Nanobody mutations against a bacterial NYN domain-containing protein

A phenylalanine on one helix of the target, a bacterial NYN domain-containing protein, offers its ring to several residues of the starting nanobody. Around it lies a mixed surface of aromatic, aliphatic and charged side chains. All structures and effects on binding described here are computed predictions, with no laboratory measurement behind them.

Target sequence: MAEKRTRLRRDKGVVRSRRRGMRRRAAIFVDGTNLYFIQKNFLNAKIDIVKFVNYFKQFYDIYNTFFYLAYKEEDEKQERFFKLLAFSGITVVKKPVKQLKDGSLKGDVDVDIAIDMLLTKDNYDTAILCSGDSDFERLVYVLRNFGKEVICVSTKESSSIELVNACDRYIDLKEILPFIKLE

Starting nanobody: QLQLVESGGGLVQAGGSLRLSCTASGFGPIMGWFRQGPGKEREFVASIRAIDGSTYYADSVKGRFTISRDNAKNTLYLQMNSLKSEDTAVYYCATDAFLESSSREAVEYEYWGKGTRVTVSS

Here is the predicted structure of the unmutated complex.
């Protein structure tokens, strides 16, 4: 049987409700490629990354925000976007997509996300992972074993049940869209 | 830090109306009102869902109270009409970062205001 009382109290904010004046530190990790896919296929809206961060700043002391993107080609519009994010205090991690001789594309940020989540764990109590990829399942269990809370932020269509079950909390982007959408 | 501040409470005669306001630096997906009468436990009054504006009410206030919000002002409202003596309570505004469905359980809401007192006289 699941640990009903411990999980219910943690999920229902017991950990957050103790502490006068104490705010938990969080770090945000955004898989930008996954997010672009979600915007096109499931939200029919663009997300303003600065508003997205500001949504969580209401509830957490945000240590840092990492935005990861694998990109095919450099262009002026994309560079302006990256500069906007960096100016807003967001750490941009970009990786070129390479076309291999067989025509396939290589450019995956999952390893970079996982490394950064682990390397920075001592700077946060809560990791906010904007991705639904099941490849993060084991990483989530490792972080939780270190005493970190992990929140999955995605849509139901783009998240694996394995990842959602591994995380302490789940937020659906559709539910917070009114606060974070780009106008 | 997220802060919720209620206002608009006061003394009103039975059958009268009051409008409560809750000003916040921000809200989560569910915003709600609770109340605590003298010698009673805190009870659910109403909630509103950010994505679609859906509202939920305790049976004791249905048809008399209306929850609404002003997104531009980050303000939650409770319009209370046809007030009764049993509506006498301290009214609290509440929200949570993760709650995505209305809940009648106060434990589901992490952030609370300090409350505003409503007294309904006979």
């Amino acid at each position: 049987m699941a640990e009903k009382r411990t999980r219910l109290r943690r999920d229902k904010g017991v950990v957050r409700s103790r502490r006068r004046g104490m705010r938990r530190r969080a770090a945000i990790f955004v898989d930008g490629t996954n997010l672009y896919f979600i915007q096109k296929n499931f939200l029919n809206a663009k997300i303003d990354i600065v508003k997205f961060v500001n949504y969580f700043k209401q509830f957490y002391d945000i240590y840092n925000t990492f935005f990861y993107l694998a990109y095919k080609e450099e262009d002026e519009k994309q560079e302006r976007f990256f500069k906007l994010l960096a100016f807003s205090g967001i750490t941009v991690v970009k990786k070129p997509v390479k076309q291999l001789k067989d025509g396939s594309l290589k450019g995956d940020v999952d390893v970079d996300i996982a490394i950064d989540m682990l390397l920075t764990k001592d700077n946060y109590d809560t990791a906010i992972l904007c991705s639904g990829d099941s490849d993060f399942e084991r990483l989530v269990y490792v972080l939780r074993n270190f005493g970190k809370e992990v929140i999955c932020v995605s849509t139901k269509e783009s998240s694996s049940i394995e990842l959602v079950n591994a995380c302490d909390r789940y937020i659906d982007l559709k539910e917070i869209l009114p606060f974070i959408k780009l106008e | 830090q997220l802060q919720l501040v209620e206002s608009g409470g006061g003394l009103v005669q039975a059958g009268g109306s009051l409008r409560l306001s809750c000003t916040a630096s921000g809200f989560g997906p569910i915003m709600g009102w609770f109340r605590q009468g003298p010698g009673k436990e805190r009870e659910f009054v109403a909630s509103i869902r950010a994505i679609d504006g859906s509202t939920y009410y305790a049976d004791s206030v249905k048809g008399r109270f209306t929850i609404s919000r002003d997104n531009a002002k980050n303000t939650l409202y409770l319009q209370m009409n046809s007030l009764k003596s049993e509506d006498t309570a301290v009214y609290y505004c509440a929200t949570d970062a993760f709650l995505e469905s209305s809940s009648r359980e106060a434990v589901e809401y992490e952030y609370w205001g300090k409350g505003t007192r409503v007294t309904v006289s006979s």

That phenylalanine is target Phe59, and nanobody Leu2, Ala97 and Tyr111 rest against it. Nanobody Phe98 lies among target Tyr60, Ile151, Arg169 and Ile171, while nanobody Arg49 forms a salt bridge with target Glu175. Each round mutates the reference, meaning the best nanobody so far, and is judged against it.

Round 1. What does Phe98→Trp + Val107→Ser do to the starting nanobody?

Result: The variant is predicted to bind worse and is set aside. Neither new residue can be placed reliably. Val107 has no lasting target contact to lose, so the likelier cause is that tryptophan is too bulky for the patch Phe98 occupies, though this pair cannot establish that.

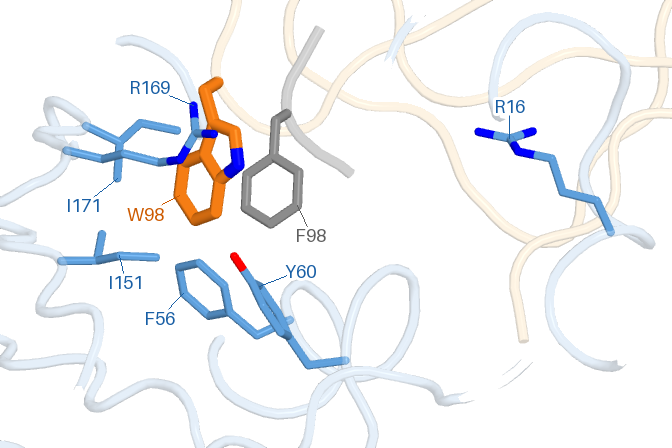
Phe98→Trp near target Tyr60, Ile151, Arg169 and Ile171, with the old side chain gray, the new one orange and target residues blue. Here and below, any dashes link polar atoms that lie close in one sampled model; the discussion ignores those that don't recur across predictions.

Round 2. How does Phe27→Trp + Ala97→Pro fare?

Result: The modelled interaction gets stronger, and both mutations enter the reference. Trp27 keeps the backbone hydrogen bond to target Gln58 and adds packing against target Phe179. Pro97 stays on target Phe59, although alanine's backbone hydrogen bond to target Tyr55 is not seen here. The larger ring may bury more surface and proline may stiffen its loop, but neither can be credited alone.

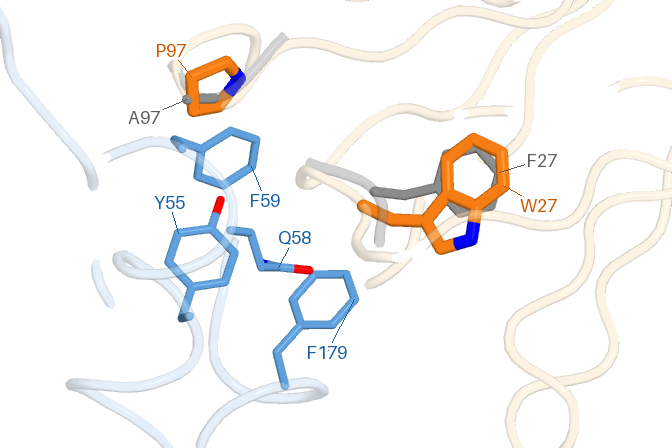
Phe27→Trp + Ala97→Pro with target Tyr55, Gln58, Phe59 and Phe179.

Round 3. What follows from adding a hydroxyl through Phe98→Tyr?

Result: Predicted binding is worse, so Phe98 stays. Tyrosine preserves the packing on target Ile151, Arg169 and Ile171 and adds a hydrogen bond to target Tyr60. That bond may not repay the cost of drawing a hydroxyl out of water into a largely nonpolar patch.

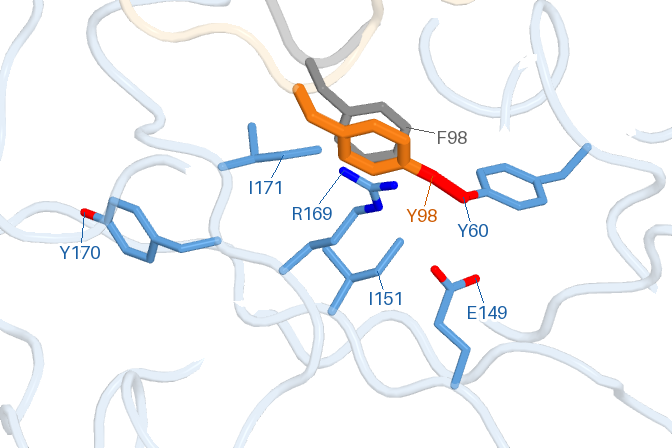
Phe98→Tyr among target Tyr60, Ile151, Arg169 and Ile171.

Round 4. What about the combination Gly26→Arg + Phe98→Tyr?

Result: The modelled interaction gets much weaker, and the reference stands. Gly26 only grazes target Gln58 beforehand, and afterwards the placement of both mutated residues is uncertain. Since the loss exceeds that from Tyr98 alone, arginine probably adds harm, perhaps because position 26 needs glycine's small size or backbone freedom.

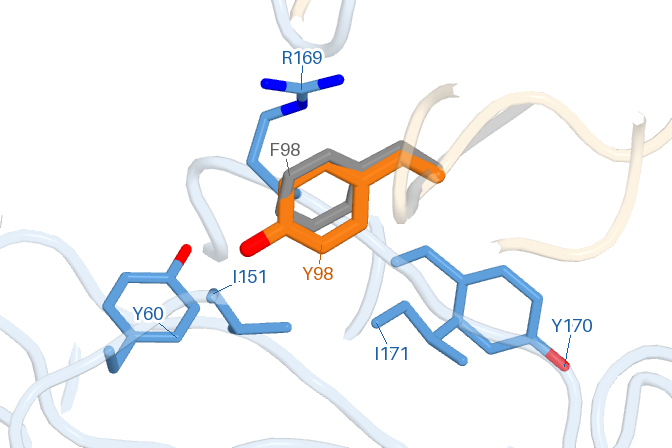
Phe98→Tyr, with the variant laid onto the earlier design's pose, beside target Tyr60, Ile151, Arg169 and Ile171.

Round 5. Does the charge reversal Glu110→Lys matter?

Result: Predicted binding is about the same, and the mutation is not kept. Glu110 lies against target Arg18, whereas lysine finds no regular partner. Nanobody Ile51 also leaves target Pro178, and nanobody Glu108 loses its salt bridge to target Arg10. These contacts apparently contribute little overall.

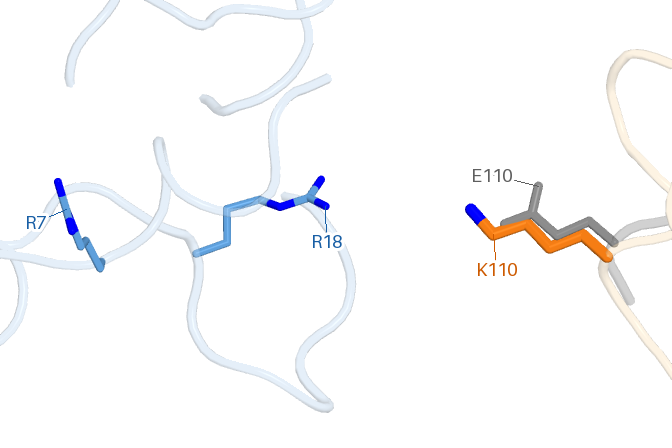
Glu110→Lys with target Arg7 and Arg18.

Round 6. Where does Trp27→Thr + Pro97→Trp lead?

Result: This variant is predicted to bind far worse and is dropped. In the reference, Trp27 meets target Gln58 and Phe179 while Pro97 meets target Phe59, but neither replacement has a dependable position. Threonine may be too short to reach and tryptophan too large to fit, and their effects cannot be separated here.

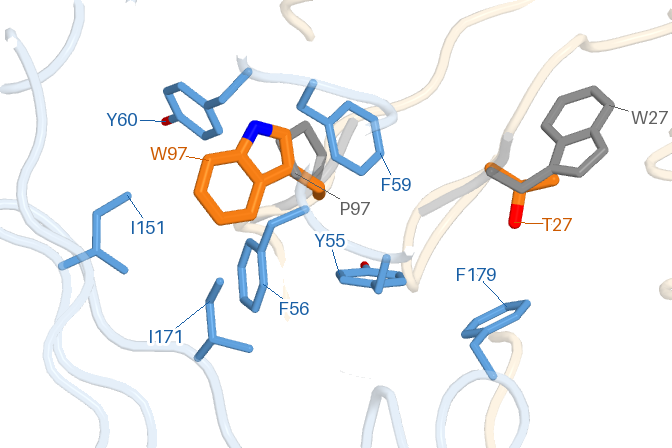
Trp27→Thr + Pro97→Trp near target Tyr55, Phe59, Tyr60 and Phe179.

Round 7. What does Val107→Ser do by itself?

Result: The modelled interaction is essentially unchanged, and Val107 remains. Neither side chain holds a consistent target contact, and the salt bridge from nanobody Glu108 to target Arg10 again disappears without evident cost. This points to Trp98 as the trouble in round 1, although the reference has changed since then.

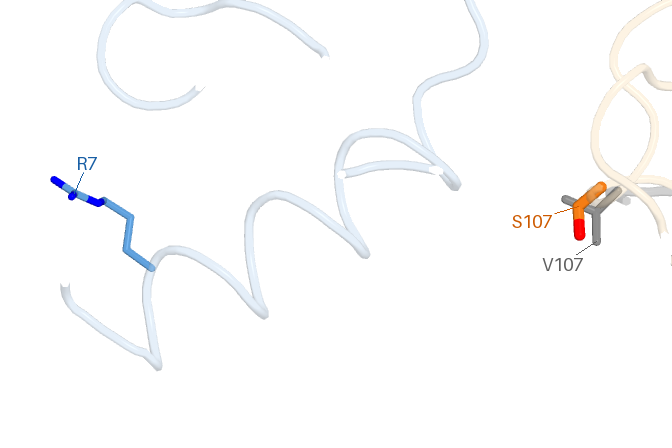
Val107→Ser with target Arg7.

Round 8. What is the effect of Glu108→Ala?

Result: The nanobody is predicted to bind better, and Ala108 is carried forward. Glutamate's packing and salt bridge with target Arg10 give way to a glancing contact with target Arg9, and the nanobody shifts. Its Asp96 gains a salt bridge to target Arg9 and its Leu99 settles on target Glu175, while its Glu100 loses contacts with target Lys156 and Glu175. The benefit seems to come from this rearrangement, since alanine itself touches so little.

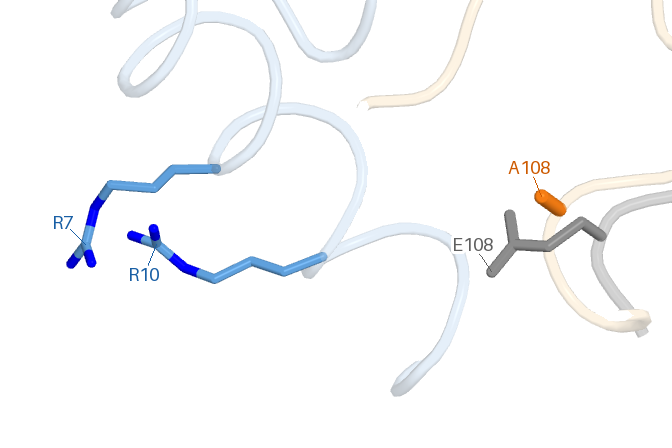
Glu108→Ala with target Arg7 and Arg10.

Round 9. How does Ser101→Asn compare with the reference?

Result: Predicted binding holds level, so Ser101 stays. Serine brushes target Thr6, and asparagine makes no persistent contact. Neighboring nanobody Glu100 gains packing on target Arg169 and a hydrogen bond to the backbone of target Tyr170, which shows that added contacts need not improve a design.

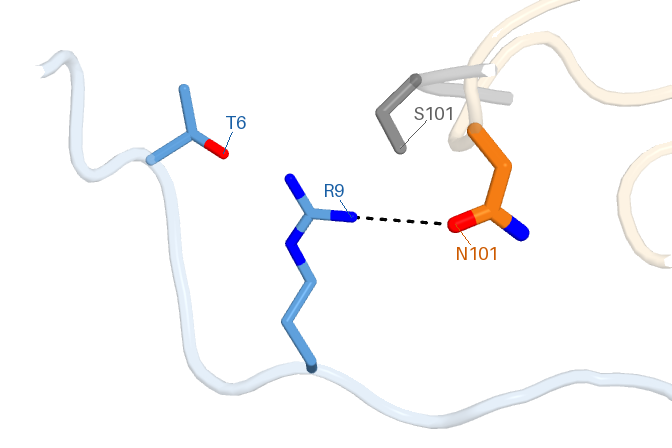
Ser101→Asn with target Thr6 and Arg9.

Round 10. What happens with Glu110→Phe?

Result: The modelled interaction gets weaker, and Glu110 is retained. In this reference, glutamate forms a salt bridge with target Lys12 and leans on target Arg18, while phenylalanine only skims target Arg7. The pose moves, separating nanobody Ile51 from target Glu175 and nanobody Asp96 from target Arg9. Because lysine is tolerated at 110 in an earlier reference, the ring's disturbance of the pose is a likelier cause than lost negative charge alone.

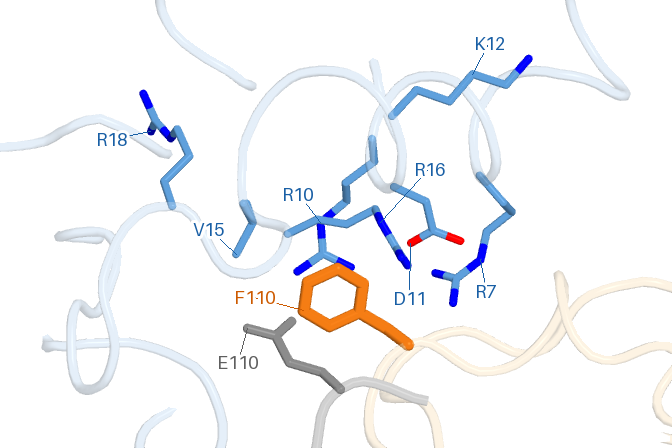
Glu110→Phe near target Arg7, Lys12 and Arg18.

Round 11. How does the interface respond to Pro97→Phe?

Result: Predicted binding is much worse, and proline stays. Here Pro97 touches target Phe59 and makes a backbone hydrogen bond to target Tyr55. Phenylalanine packs against both rings but lacks that bond. Also lost are the salt bridge from nanobody Asp96 to target Arg9 and the hydrogen bond from nanobody Tyr111 to the backbone of target Phe59. Bulk at 97 plausibly pushes neighbors off their partners.

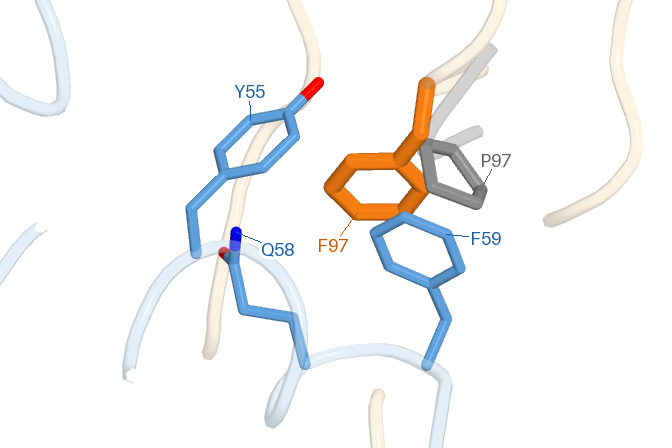
Pro97→Phe with target Tyr55, Gln58 and Phe59.

Round 12. What comes of Ile51→Ser?

Result: The modelled interaction gets stronger, and this variant becomes the reference. Isoleucine simply rests against target Glu175, whereas serine keeps that contact and adds a hydrogen bond. A small hydroxyl donor probably suits the charged carboxylate better than a branched hydrocarbon does.

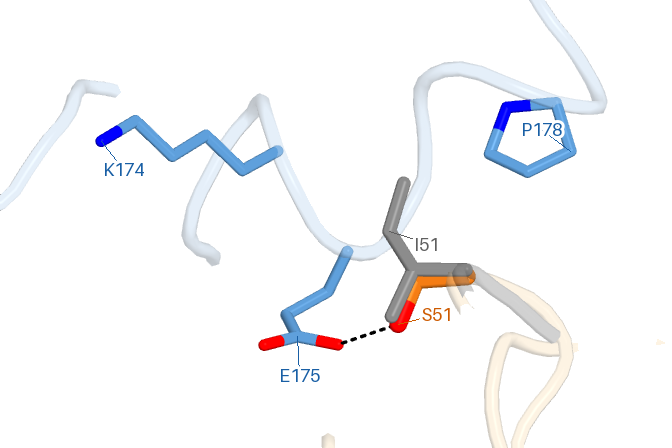
Ile51→Ser with target Lys174, Glu175 and Pro178.

Round 13. What does Gly26→Ser change?

Result: The variant is predicted to bind far worse, so glycine is kept. Serine turns a faint contact with target Gln58 into packing and a hydrogen bond, but the pose shifts and nanobody Trp27 loses its backbone bond to the same residue. Together with round 4, this suggests that even a small side chain at 26 upsets the loop's fit.

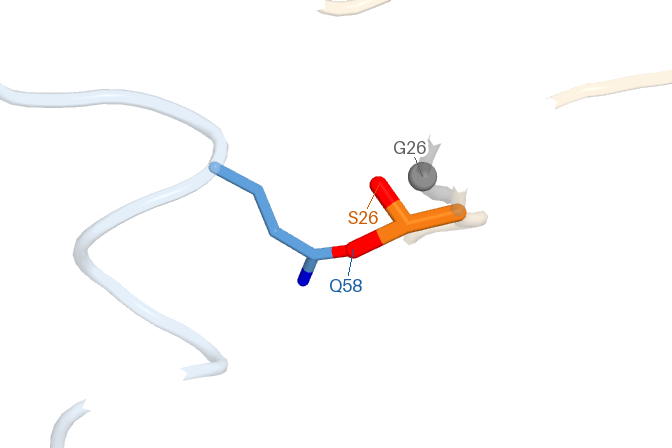
Gly26→Ser beside target Gln58.

Round 14. How does Pro97→Tyr turn out?

Result: The modelled interaction gets far weaker, leaving the reference unchanged. Tyrosine contacts target Phe59 and Tyr60 and hydrogen bonds to the latter, but the backbone bond to target Tyr55 is gone. As the nanobody moves, its Gln1 trades packing on target Arg23 for a hydrogen bond to the backbone of target Gly21. As in rounds 6 and 11, an aromatic ring appears too large for position 97.

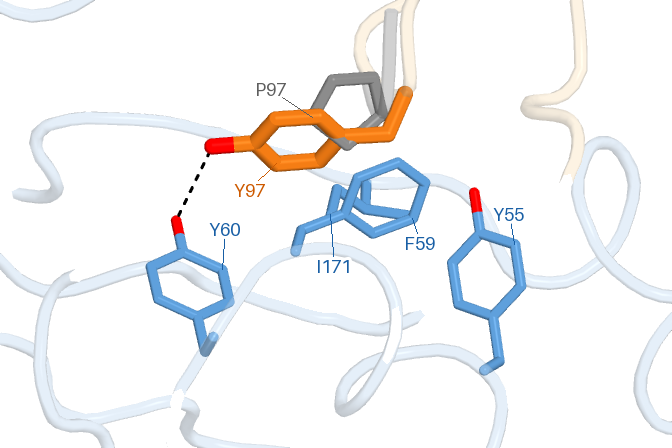
Pro97→Tyr with target Tyr55, Phe59, Tyr60 and Ile171.

Round 15. What is the outcome of Pro29→Leu + Phe98→Arg?

Result: Binding is expected to be much worse, and neither mutation is kept. Pro29 sits against target Glu175 and Ile176, and Phe98 against target Ile151, Arg169 and Ile171, but their replacements cannot be located with confidence. Arginine would bring positive charge beside target Arg169 and two nonpolar side chains, while leucine could loosen its loop. Either or both may be responsible.

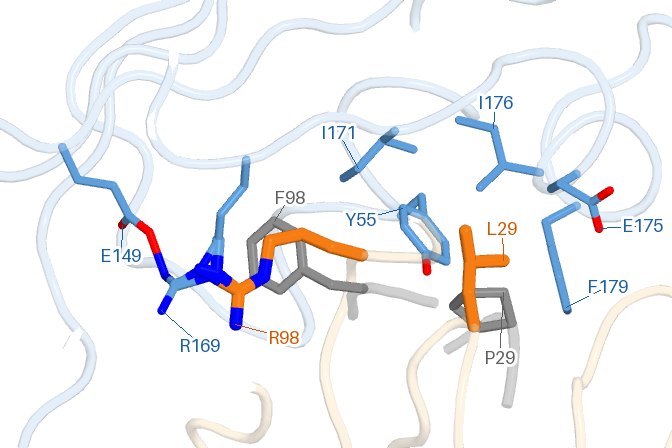
Pro29→Leu + Phe98→Arg near target Arg169, Ile171, Glu175 and Ile176.

Round 16. What does Leu99→Gly + Glu100→Asp do?

Result: The modelled interaction stays about as strong, and the reference is retained. Glycine gives up leucine's packing on target Glu175. Aspartate forms a salt bridge with target Arg169, replacing glutamate's light contacts with target Thr6 and Arg9. Nanobody Gln1 loses a hydrogen bond to target Arg23, and nanobody Glu110 a salt bridge to target Arg18. The gain and losses may roughly cancel.

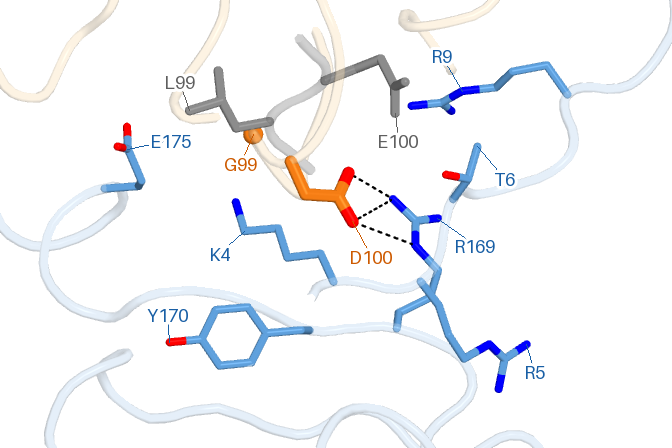
Leu99→Gly + Glu100→Asp near target Thr6, Arg9, Arg169 and Glu175.

The best design overall is the reference from round 12, carrying Phe27→Trp + Ile51→Ser + Ala97→Pro + Glu108→Ala. It is predicted to bind far better than the starting nanobody, with moderate confidence in the modelled interface.

Final nanobody: QLQLVESGGGLVQAGGSLRLSCTASGWGPIMGWFRQGPGKEREFVASIRASDGSTYYADSVKGRFTISRDNAKNTLYLQMNSLKSEDTAVYYCATDPFLESSSREAVAYEYWGKGTRVTVSS

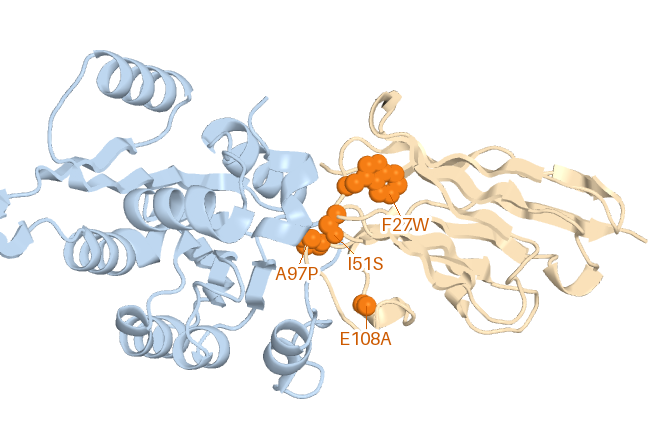
The whole final complex, with the target pale blue, the nanobody pale orange and side chains that differ from the start as orange spheres.

Against this target, the predictions favor a compact residue at nanobody position 97, with its side chain on target Phe59 and its backbone bonded to target Tyr55. Proline fills that role, and nanobody Leu2 and Tyr111 share the contact with target Phe59. At 98, phenylalanine is the best residue tried for the strand surface of target Ile151, Arg169 and Ile171. Glycine is preferred at 26, followed in the best design by a tryptophan that spans target Gln58 and Phe179.

Around target Glu175, the predictions favor a small hydrogen bond donor at nanobody position 51, alongside the nanobody's charged Arg49 and nonpolar Pro29. Alanine does better than glutamate at 108, while 99, 100, 101 and 107 appear tolerant. The changes to avoid are aromatic rings at 97, a larger or more polar residue at 98, a side chain at 26 and phenylalanine at 110. A new hydrogen bond seems worth having only where it suits its surroundings and leaves neighboring contacts intact.